# Mutations in a minibinder against a bacterial acyl carrier protein

The target is a bacterial acyl carrier protein, a small protein of the kind that holds growing acyl chains during biosynthesis.

Target sequence: MSTTAVPATDIKASVKEYILTKFLPGEDPNMLEDTTPLITGGVLDSISTVELVSFLEEQYGVEFEAHEMSADYLDTLDQIAATVQSKSA

The starting design is an 88-residue minibinder with this sequence: SAAAAAAAAAASAESRELLRRLLDAIDKKGGSEEEKERDRFHVAFIFDFINNPNVPESVVEKFLRIFGFKSYEEFEAEIEKIKDELLQ

In silico complex, binder last:
Amino acid sequence: MSTTAVPATDIKASVKEYILTKFLPGEDPNMLEDTTPLITGGVLDSISTVELVSFLEEQYGVEFEAHEMSADYLDTLDQIAATVQSKSA
Amino acid sequence: SAAAAAAAAAASAESRELLRRLLDAIDKKGGSEEEKERDRFHVAFIFDFINNPNVPESVVEKFLRIFGFKSYEEFEAEIEKIKDELLQ
């Protein structure tokens, strides 16, 4: 139902809040920067990566493919926003 | 008990060695890097699922849809296939 592209800064803010709340409760928000490695840095494992993808699909109305479940697409807030925008177009 | 703790540690070591072997096998087989990344995540998820009995059903359902499993029975068959490879 979306007819308007979501800005990358809005996506990153929403995803950052989700990750901090769900996976890093009580951590300093400044530790999670736009380029912080999430998967390769150990913040996300395979199960939490699927949880994140579920949030993205619900929030942005996009569908992920199996090959996109990797650090090439989901390792940073910057990458996540770019991936969501690409799939929303 | 000490015996129970030792058994858990040994099982964890065996589980980590299996994951290493499965990932190594994926790295060595033919196919595109996209296929290998898919296979790596597939193996990692099943490994994590076997070792964490409290994975929410909604998470499993999402994984099944993304990876193209048609039913939970098909997923269970894949788990058993991977477990059987562990015993070899």
């Amino acid at each position: 139902m979306s007819t308007t592209a979501v800005p990358a800064t809005d996506i990153k803010a929403s995803v950052k809040e989700y990750i901090l709340t769900k996976f890093l409760p009580g951590e300093d928000p400044n530790m999670l920067e736009d380029t912080t490695p999430l998967i390769t840095g150990g913040v996300l494992d395979s199960i939490s990566t699927v949880e994140l993808v579920s949030f993205l699909e619900e929030q942005y109305g996009v569908e992920f493919e199996a090959h996109e479940m990797s650090a090439d697409y989901l390792d940073t807030l910057d990458q996540i926003a770019a991936t969501v925008q690409s799939k929303s177009a | 008990s000490a015996a129970a703790a030792a058994a858990a540690a040994a099982a964890s070591a065996e589980s980590r060695e299996l994951l290493r072997r499965l990932l190594d096998a994926i790295d060595k087989k033919g196919g595109s890097e996209e296929e290998k990344e898919r296979d790596r995540f597939h193996v990692a998820f099943i490994f994590d699922f076997i070792n964490n009995p409290n994975v929410p059903e909604s998470v499993v359902e999402k994984f099944l849809r993304i990876f193209g499993f048609k039913s939970y029975e098909e997923f269970e068959a894949e788990i058993e296939k991977i477990k059987d490879e562990l015993l070899q």

The site runs from target Asp45 along a helix bearing Ser46, Ile47, Thr49, Val50, Glu51, Val53, Ser54 and Glu57, and takes in a second stretch comprising Phe64, Glu65, Ala66, His67, Met69, Ser70 and Asp72. It mixes nonpolar side chains with acidic ones. The binder faces it with helices 2 and 3 and the loop between them. All structures and outcomes described here are model predictions, plausible but not verified by measurement.

## Phe45Pro

Binder Phe45, in helix 2, rests against target Ser46, Ile47 and Val50. Its replacement by proline is strongly disfavored by the calculation, which finds no reliable pose for the complex. Proline removes the aromatic ring and cannot donate a helical backbone hydrogen bond, so both the packing and the helix probably suffer.

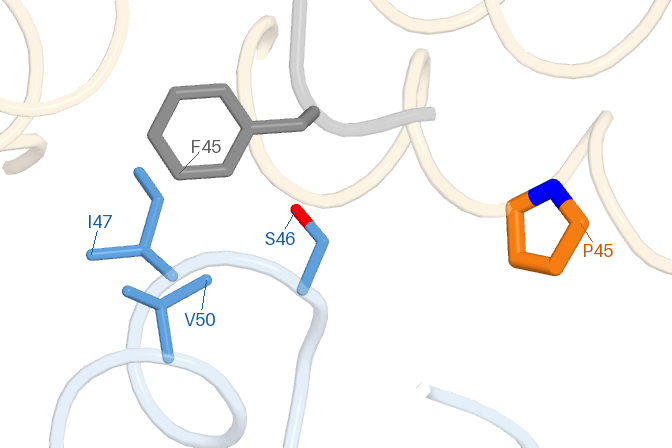
Phe45Pro laid onto the earlier design's pose beside target Ser46, Ile47 and Val50, with the old side chain in gray, the new one in orange and target residues in blue. These views use one predicted model apiece and draw its polar contacts as dashes; a bond that most other predictions lack is treated as absent in the text.

## Asp39Ala

Binder Asp39 lies in helix 2 and makes no persistent contact with the target. The alanine candidate is predicted to bind better and becomes the best design so far. Ala39 makes no contact either, so the benefit is presumably indirect: alanine suits a helix better than aspartate, and the mutation removes a negative charge from a binder facing an acidic site.

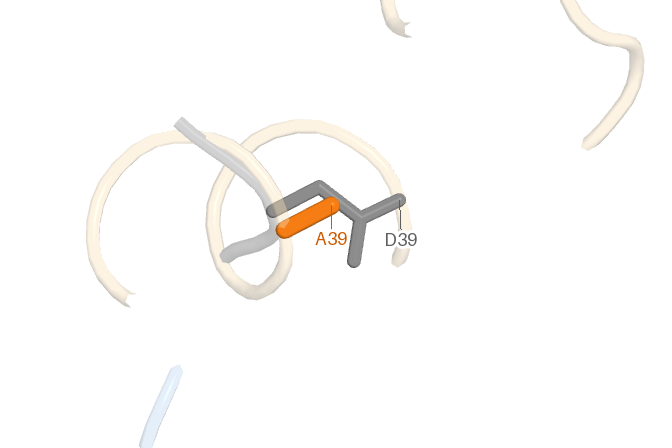
Asp39Ala, with no target residue near enough to be drawn.

## Ala4Ser + Phe67His

Binder Ala4, in helix 1, is away from the interface, whereas Phe67, in helix 3, packs against target Ala66 and Met69. The pair is computed to be unfavorable. His67 of the binder keeps the contact with Ala66 but loses Met69, Ser4 touches nothing on the target, and the backbone of binder Ala44 gains a hydrogen bond to target Ser46. A smaller, more polar ring is probably a poorer partner for methionine, although an effect of Ala4Ser cannot be excluded.

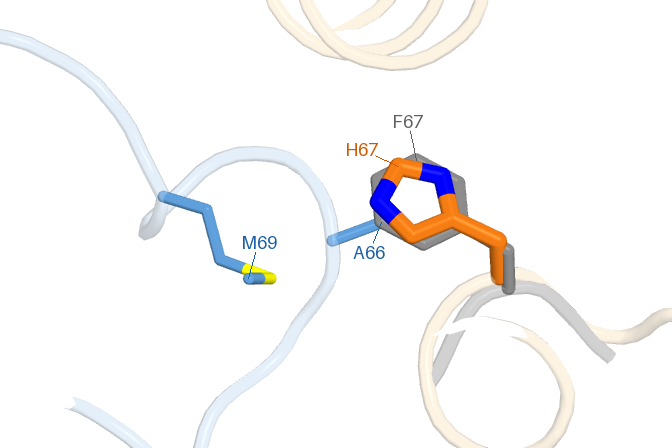
Phe67His beside target Ala66 and Met69.

## Glu34Lys + Arg38Ala + Ile66Leu

In binder helix 2, Glu34 lies against target His67 and Arg38 against target Ala66. Binder Ile66, in helix 3, touches target Glu65, Ala66 and Met69. The calculation favors this candidate, and all three mutations are carried forward.

Lys34 and Ala38 keep their predecessors' partners, while Leu66 retains Glu65 and Met69 but not Ala66. Binder Lys62 stops packing against target Ser54 and Glu57, and binder Arg65 loses a salt bridge to Glu57. The contacts thus do not explain the gain. Lysine may suit the acidic target and alanine may steady the helix, but no single mutation can be credited.

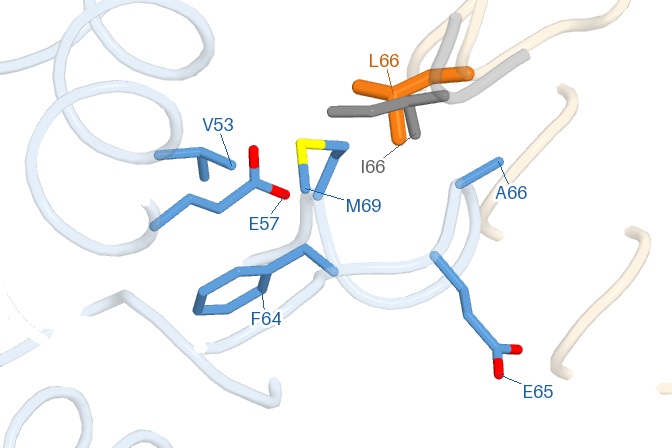
Ile66Leu among target Val53, Glu57, Phe64, Glu65, Ala66 and Met69.

## Ala11Pro + Ile79Ala

Neither binder Ala11, in helix 1, nor Ile79, in helix 4, has a lasting contact with the target. With both mutated, the design is predicted to bind far worse. The new residues also lie outside the interface, which points to the binder's own fold. Proline could break helix 1, and shortening Ile79 could weaken internal packing.

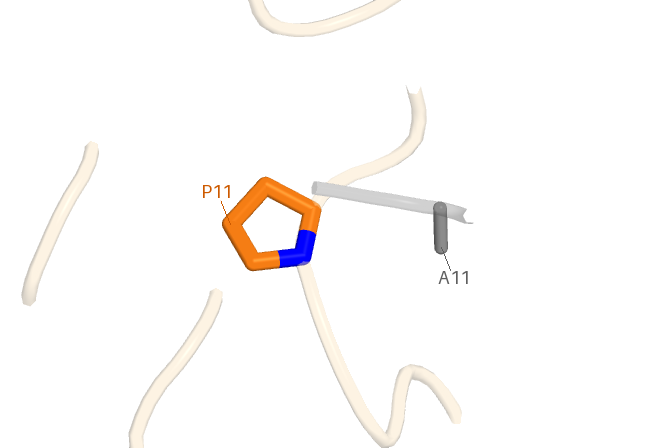
Ala11Pro, with no target residue within drawing range.

## Glu37Tyr + Asp48Gly + Phe67Val

Binder Glu37, in helix 2, touches target His67 and sits near the like charge of Asp72. Asp48, further along that helix, is similarly close to target Asp45, but it also hydrogen-bonds to the side chain and backbone of Ser46 and packs against Ile47. Binder Phe67 covers target Ala66 and Met69.

The combination is computed to be highly unfavorable and yields no dependable pose. Glycine cannot make the side-chain hydrogen bonds to Ser46, and valine has much less reach than phenylalanine. Either loss could outweigh any relief of charge repulsion, and the part played by Tyr37 is unknown.

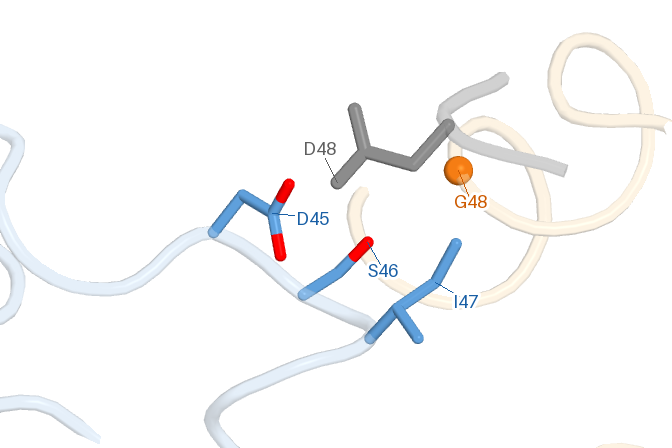
Asp48Gly beside target Asp45, Ser46 and Ile47.

## Phe41Met + Phe45Met + Val55Glu

Binder Phe41, in helix 2, spans target Ser46, Thr49, Val50 and Met69, with Phe45 a turn away on Ser46, Ile47 and Val50. Val55, in the following loop, leans on target Ile47. The calculation strongly disfavors this candidate and cannot place it with confidence. Methionine is hydrophobic, but its flexible chain may not reproduce the broad, rigid faces of the rings. Glu55 also puts a charge where a nonpolar group met Ile47, so the causes cannot be separated.

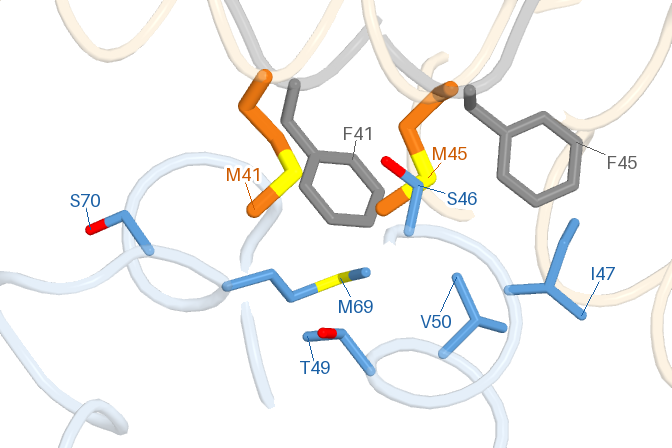
Phe41Met and Phe45Met with target Ser46, Ile47, Thr49, Val50, Met69 and Ser70.

## Phe45Asn + Pro56Lys + Phe67Leu

This candidate alters binder Phe45, on target Ser46, Ile47 and Val50, and binder Phe67, on Ala66 and Met69, along with Pro56, a loop residue that only grazes target Glu51. Predicted binding is much worse, and no convincing pose emerges. Asparagine is small and polar for a position over isoleucine and valine, and leucine offers less surface than the ring it replaces. Any attraction between Lys56 and Glu51 is evidently not enough to compensate.

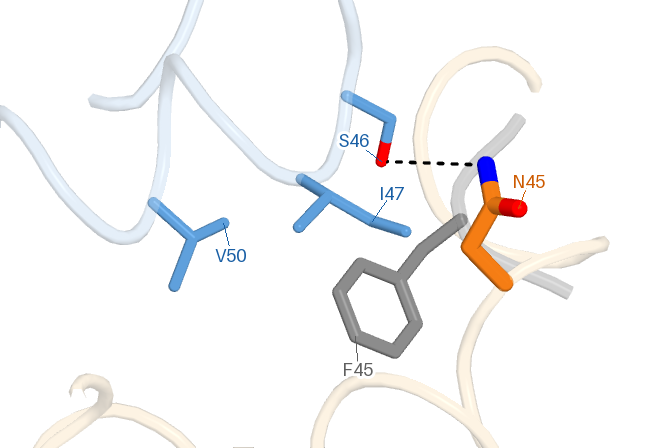
Phe45Asn beside target Ser46, Ile47 and Val50.

## Lys34Glu + Lys62Ala + Lys83Leu

Binder Lys34 touches target His67. Lys62, in helix 3, lies against target Val50 and forms a salt bridge with Glu57, while Lys83, in helix 4, has no regular partner on the target. Replacing all three is computed to be very unfavorable, leaving the pose unresolved. Alanine cannot form the salt bridge, and the binder as a whole becomes considerably more negative, which probably suits this acidic site poorly. Earlier designs hold a pose with Glu34, so that reversion is unlikely to be the whole cause.

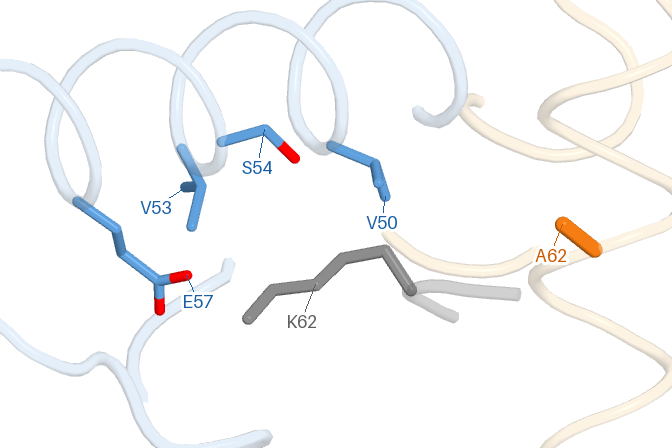
Lys62Ala laid onto the earlier design's pose, with target Val50, Val53, Ser54 and Glu57.

## Glu78Ala

Binder Glu78 sits in helix 4, clear of the target. Alanine here is predicted to bind worse. It makes no target contact, so the interface offers no explanation. Removing a negative charge is therefore not always helpful, perhaps because this glutamate supports the binder's own structure.

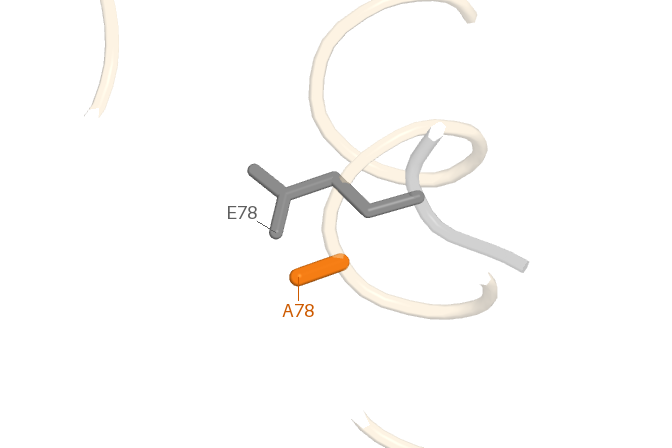
Glu78Ala, with the old binder laid onto the new pose and no target residue near enough to be drawn.

## Ala44Val + Phe45Leu + Leu66Phe

Binder Ala44, in helix 2, just brushes target Ser46. Its neighbor Phe45 contacts Ser46, Ile47 and Val50, and binder Leu66 meets target Glu65 and Met69. These mutations are heavily disfavored by the calculation, with no trustworthy pose. All three positions remain hydrophobic, which suggests that shape matters too. Valine and phenylalanine may crowd positions 44 and 66, while leucine may underfill position 45.

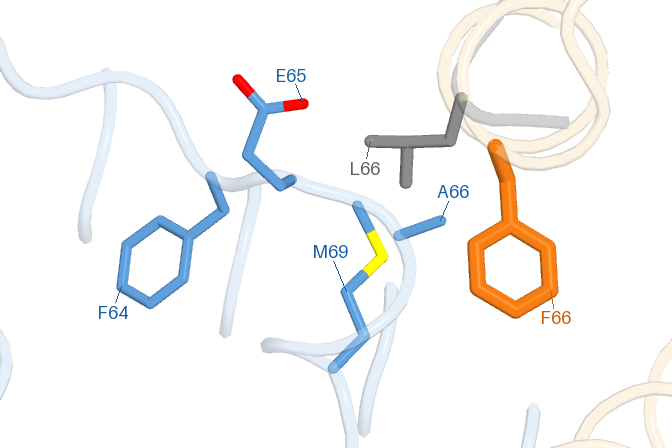
Leu66Phe beside target Phe64, Glu65, Ala66 and Met69.

## Lys36Arg

Binder Lys36 belongs to helix 2 but does not engage the target. The calculation disfavors arginine in its place. The charge is unchanged and Arg36 gains no contact, so the reason is unclear.

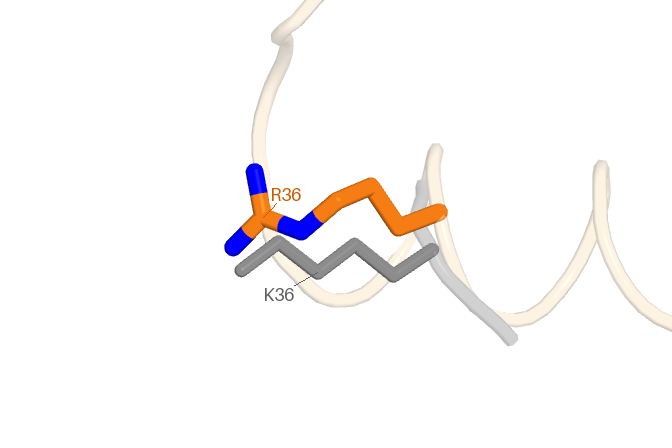
Lys36Arg, with no target residue close enough to appear.

## Ile46Leu + Asn51Phe

Binder Ile46 and Asn51 are both in helix 2, and neither has a sustained contact with the target. This candidate is predicted to bind better and takes over as the best design so far. Leu46 and Phe51 also stay off the target, but the adjacent binder loop residue Asn52 now packs against target Ile47. The pair may settle the end of the helix and bring the loop closer, though their separate contributions are unknown.

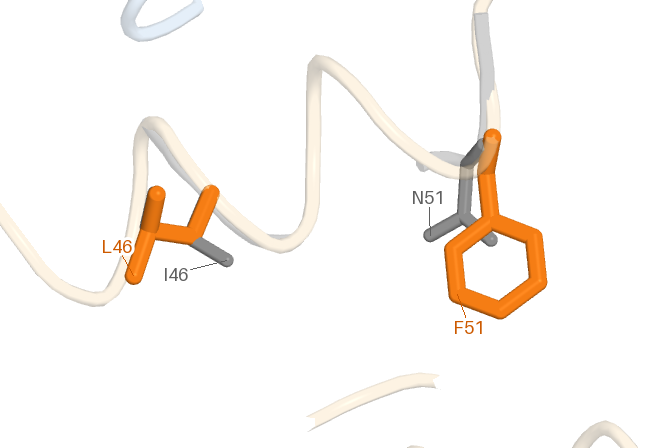
Ile46Leu and Asn51Phe, with no target residue in drawing range.

## Ala5Glu + Phe49Tyr + Phe63Val

Binder Ala5, in helix 1, makes no target contact. Phe49, in helix 2, lightly touches target Ile47, and Phe63, in helix 3, lightly touches Val50. Together the mutations are computed to be markedly unfavorable. Glu5 remains off the target, Tyr49 loses its hold on Ile47 and Val63 still grazes Val50, while binder Phe45 no longer packs against Val50. One reading is that Phe49 and Phe63 help to position the main contact residues from behind.

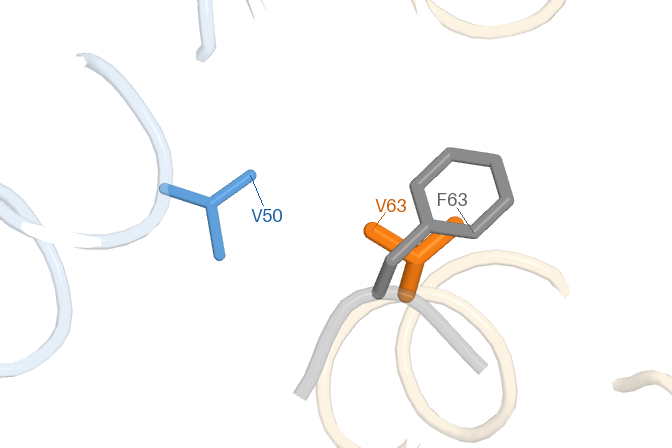
Phe63Val beside target Val50.

## Glu37Asn

In the best design so far, binder Glu37 lies near the like-charged target Asp72. With asparagine, predicted binding is essentially unchanged, and the mutation is not kept. Asn37 packs against target His67 and Ser70 and hydrogen-bonds to Asp72. These contacts bring no net gain, possibly because exposed polar groups are already well satisfied by water, or because asparagine is a poorer helix former.

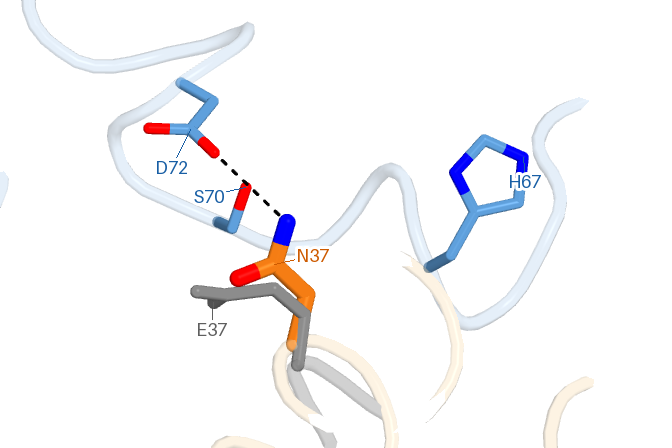
Glu37Asn with target His67, Ser70 and Asp72.

## Phe45Gln

Here binder Phe45, the partner of target Ser46, Ile47 and Val50, is changed alone to glutamine. The result is computed to be far less favorable, and the binder has no well-defined pose. Glutamine, unlike proline, is comfortable in a helix, so the loss of the large nonpolar ring is the likely cause. This agrees with every other candidate mutated at this position.

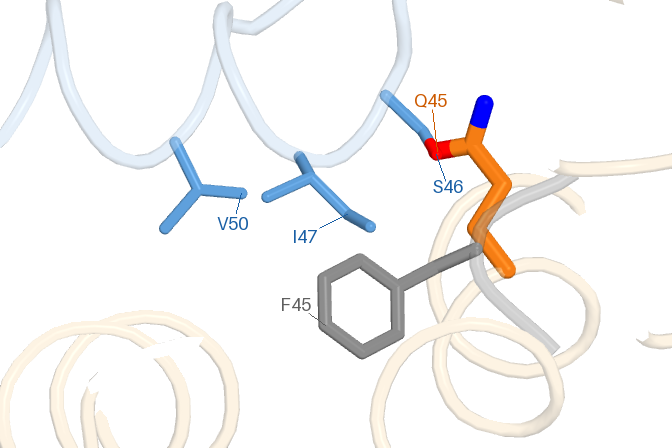
Phe45Gln beside target Ser46, Ile47 and Val50.

## Phe67Leu

Binder Phe67, which lies on target Ala66 and Met69, now becomes leucine with no accompanying mutation. The candidate is predicted to bind much worse and cannot be positioned reliably. Hydrophobicity alone therefore seems insufficient. Aromatic rings pack well against methionine, and the candidates carrying histidine or valine here are also consistent with a need for a large, nonpolar ring.

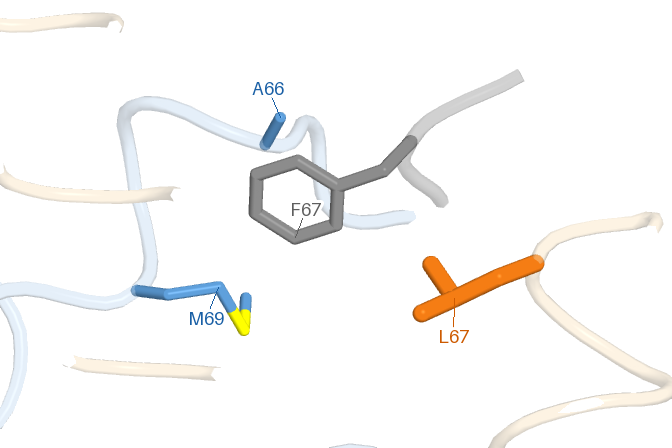
Phe67Leu laid onto the earlier design's pose, with target Ala66 and Met69.

## Glu37Gly + Ile79Ala

Binder Glu37 is close to target Asp72, and Ile79 lies away from the target in helix 4. The calculation disfavors the pair by a wide margin. Neither new residue contacts the target, although binder Leu66 gains a contact with target Phe64. Glycine may loosen helix 2. Ile79Ala has now appeared in two strongly disfavored candidates, which suggests a structural role for the isoleucine, but it is never tested alone.

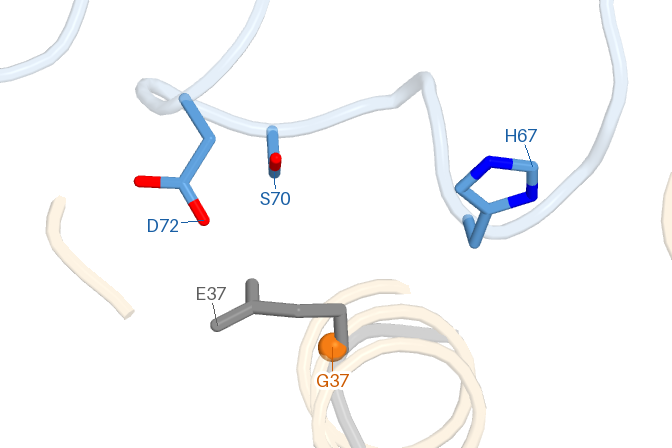
Glu37Gly with target His67, Ser70 and Asp72.

## The resulting design

The best design overall carries Glu34Lys + Arg38Ala + Asp39Ala + Ile46Leu + Asn51Phe + Ile66Leu. It is predicted to bind far better than the starting design, and its interface is modelled with confidence.

Final sequence: SAAAAAAAAAASAESRELLRRLLDAIDKKGGSEKEKEAARFHVAFLFDFIFNPNVPESVVEKFLRLFGFKSYEEFEAEIEKIKDELLQ

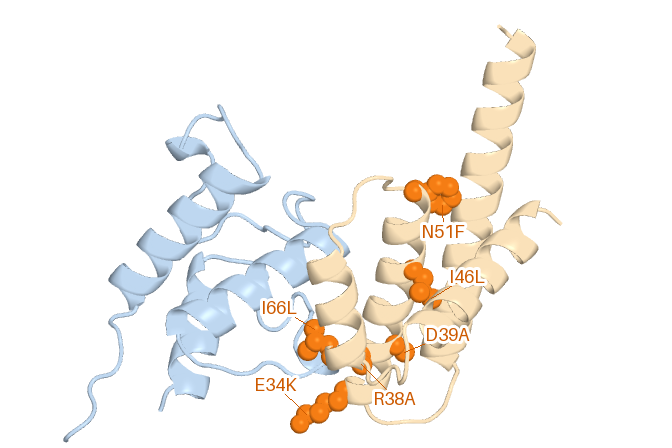
The final complex, with the target in pale blue, the binder in pale orange and side chains that differ from the start as orange spheres.

## What the target wants from a binder

The predictions favor an aromatic center over target Ser46, Ile47, Thr49, Val50, Ala66 and Met69, supplied by binder Phe41, Phe45 and Phe67. The case is clearest for Phe45 and Phe67, where single mutations undo the modelled pose; Phe41 is changed only in combination. Around the rings, binder Asn52 and Val55 cover target Ile47, Val59 meets Val50 and Glu51, Leu66 lies on Glu65 and Met69, and Ala38 and Lys34 touch Ala66 and His67, respectively.

The favored designs also keep a hydrogen-bond acceptor, binder Asp48, at target Ser46, and a long positive side chain, binder Lys62, at target Glu57, though neither is tested in isolation. Binder position 37 accepts glutamate or asparagine about equally.

The computed gains come with little new contact, and several involve helix 2 residues that do not touch the target, so support for the binding helices appears to matter. The predictions argue against smaller or polar replacements for the central rings. More tentatively, they also discourage proline or glycine within helices, trimming of supporting hydrophobic residues such as binder Phe63 and Ile79, and a large shift toward negative charge opposite this acidic site.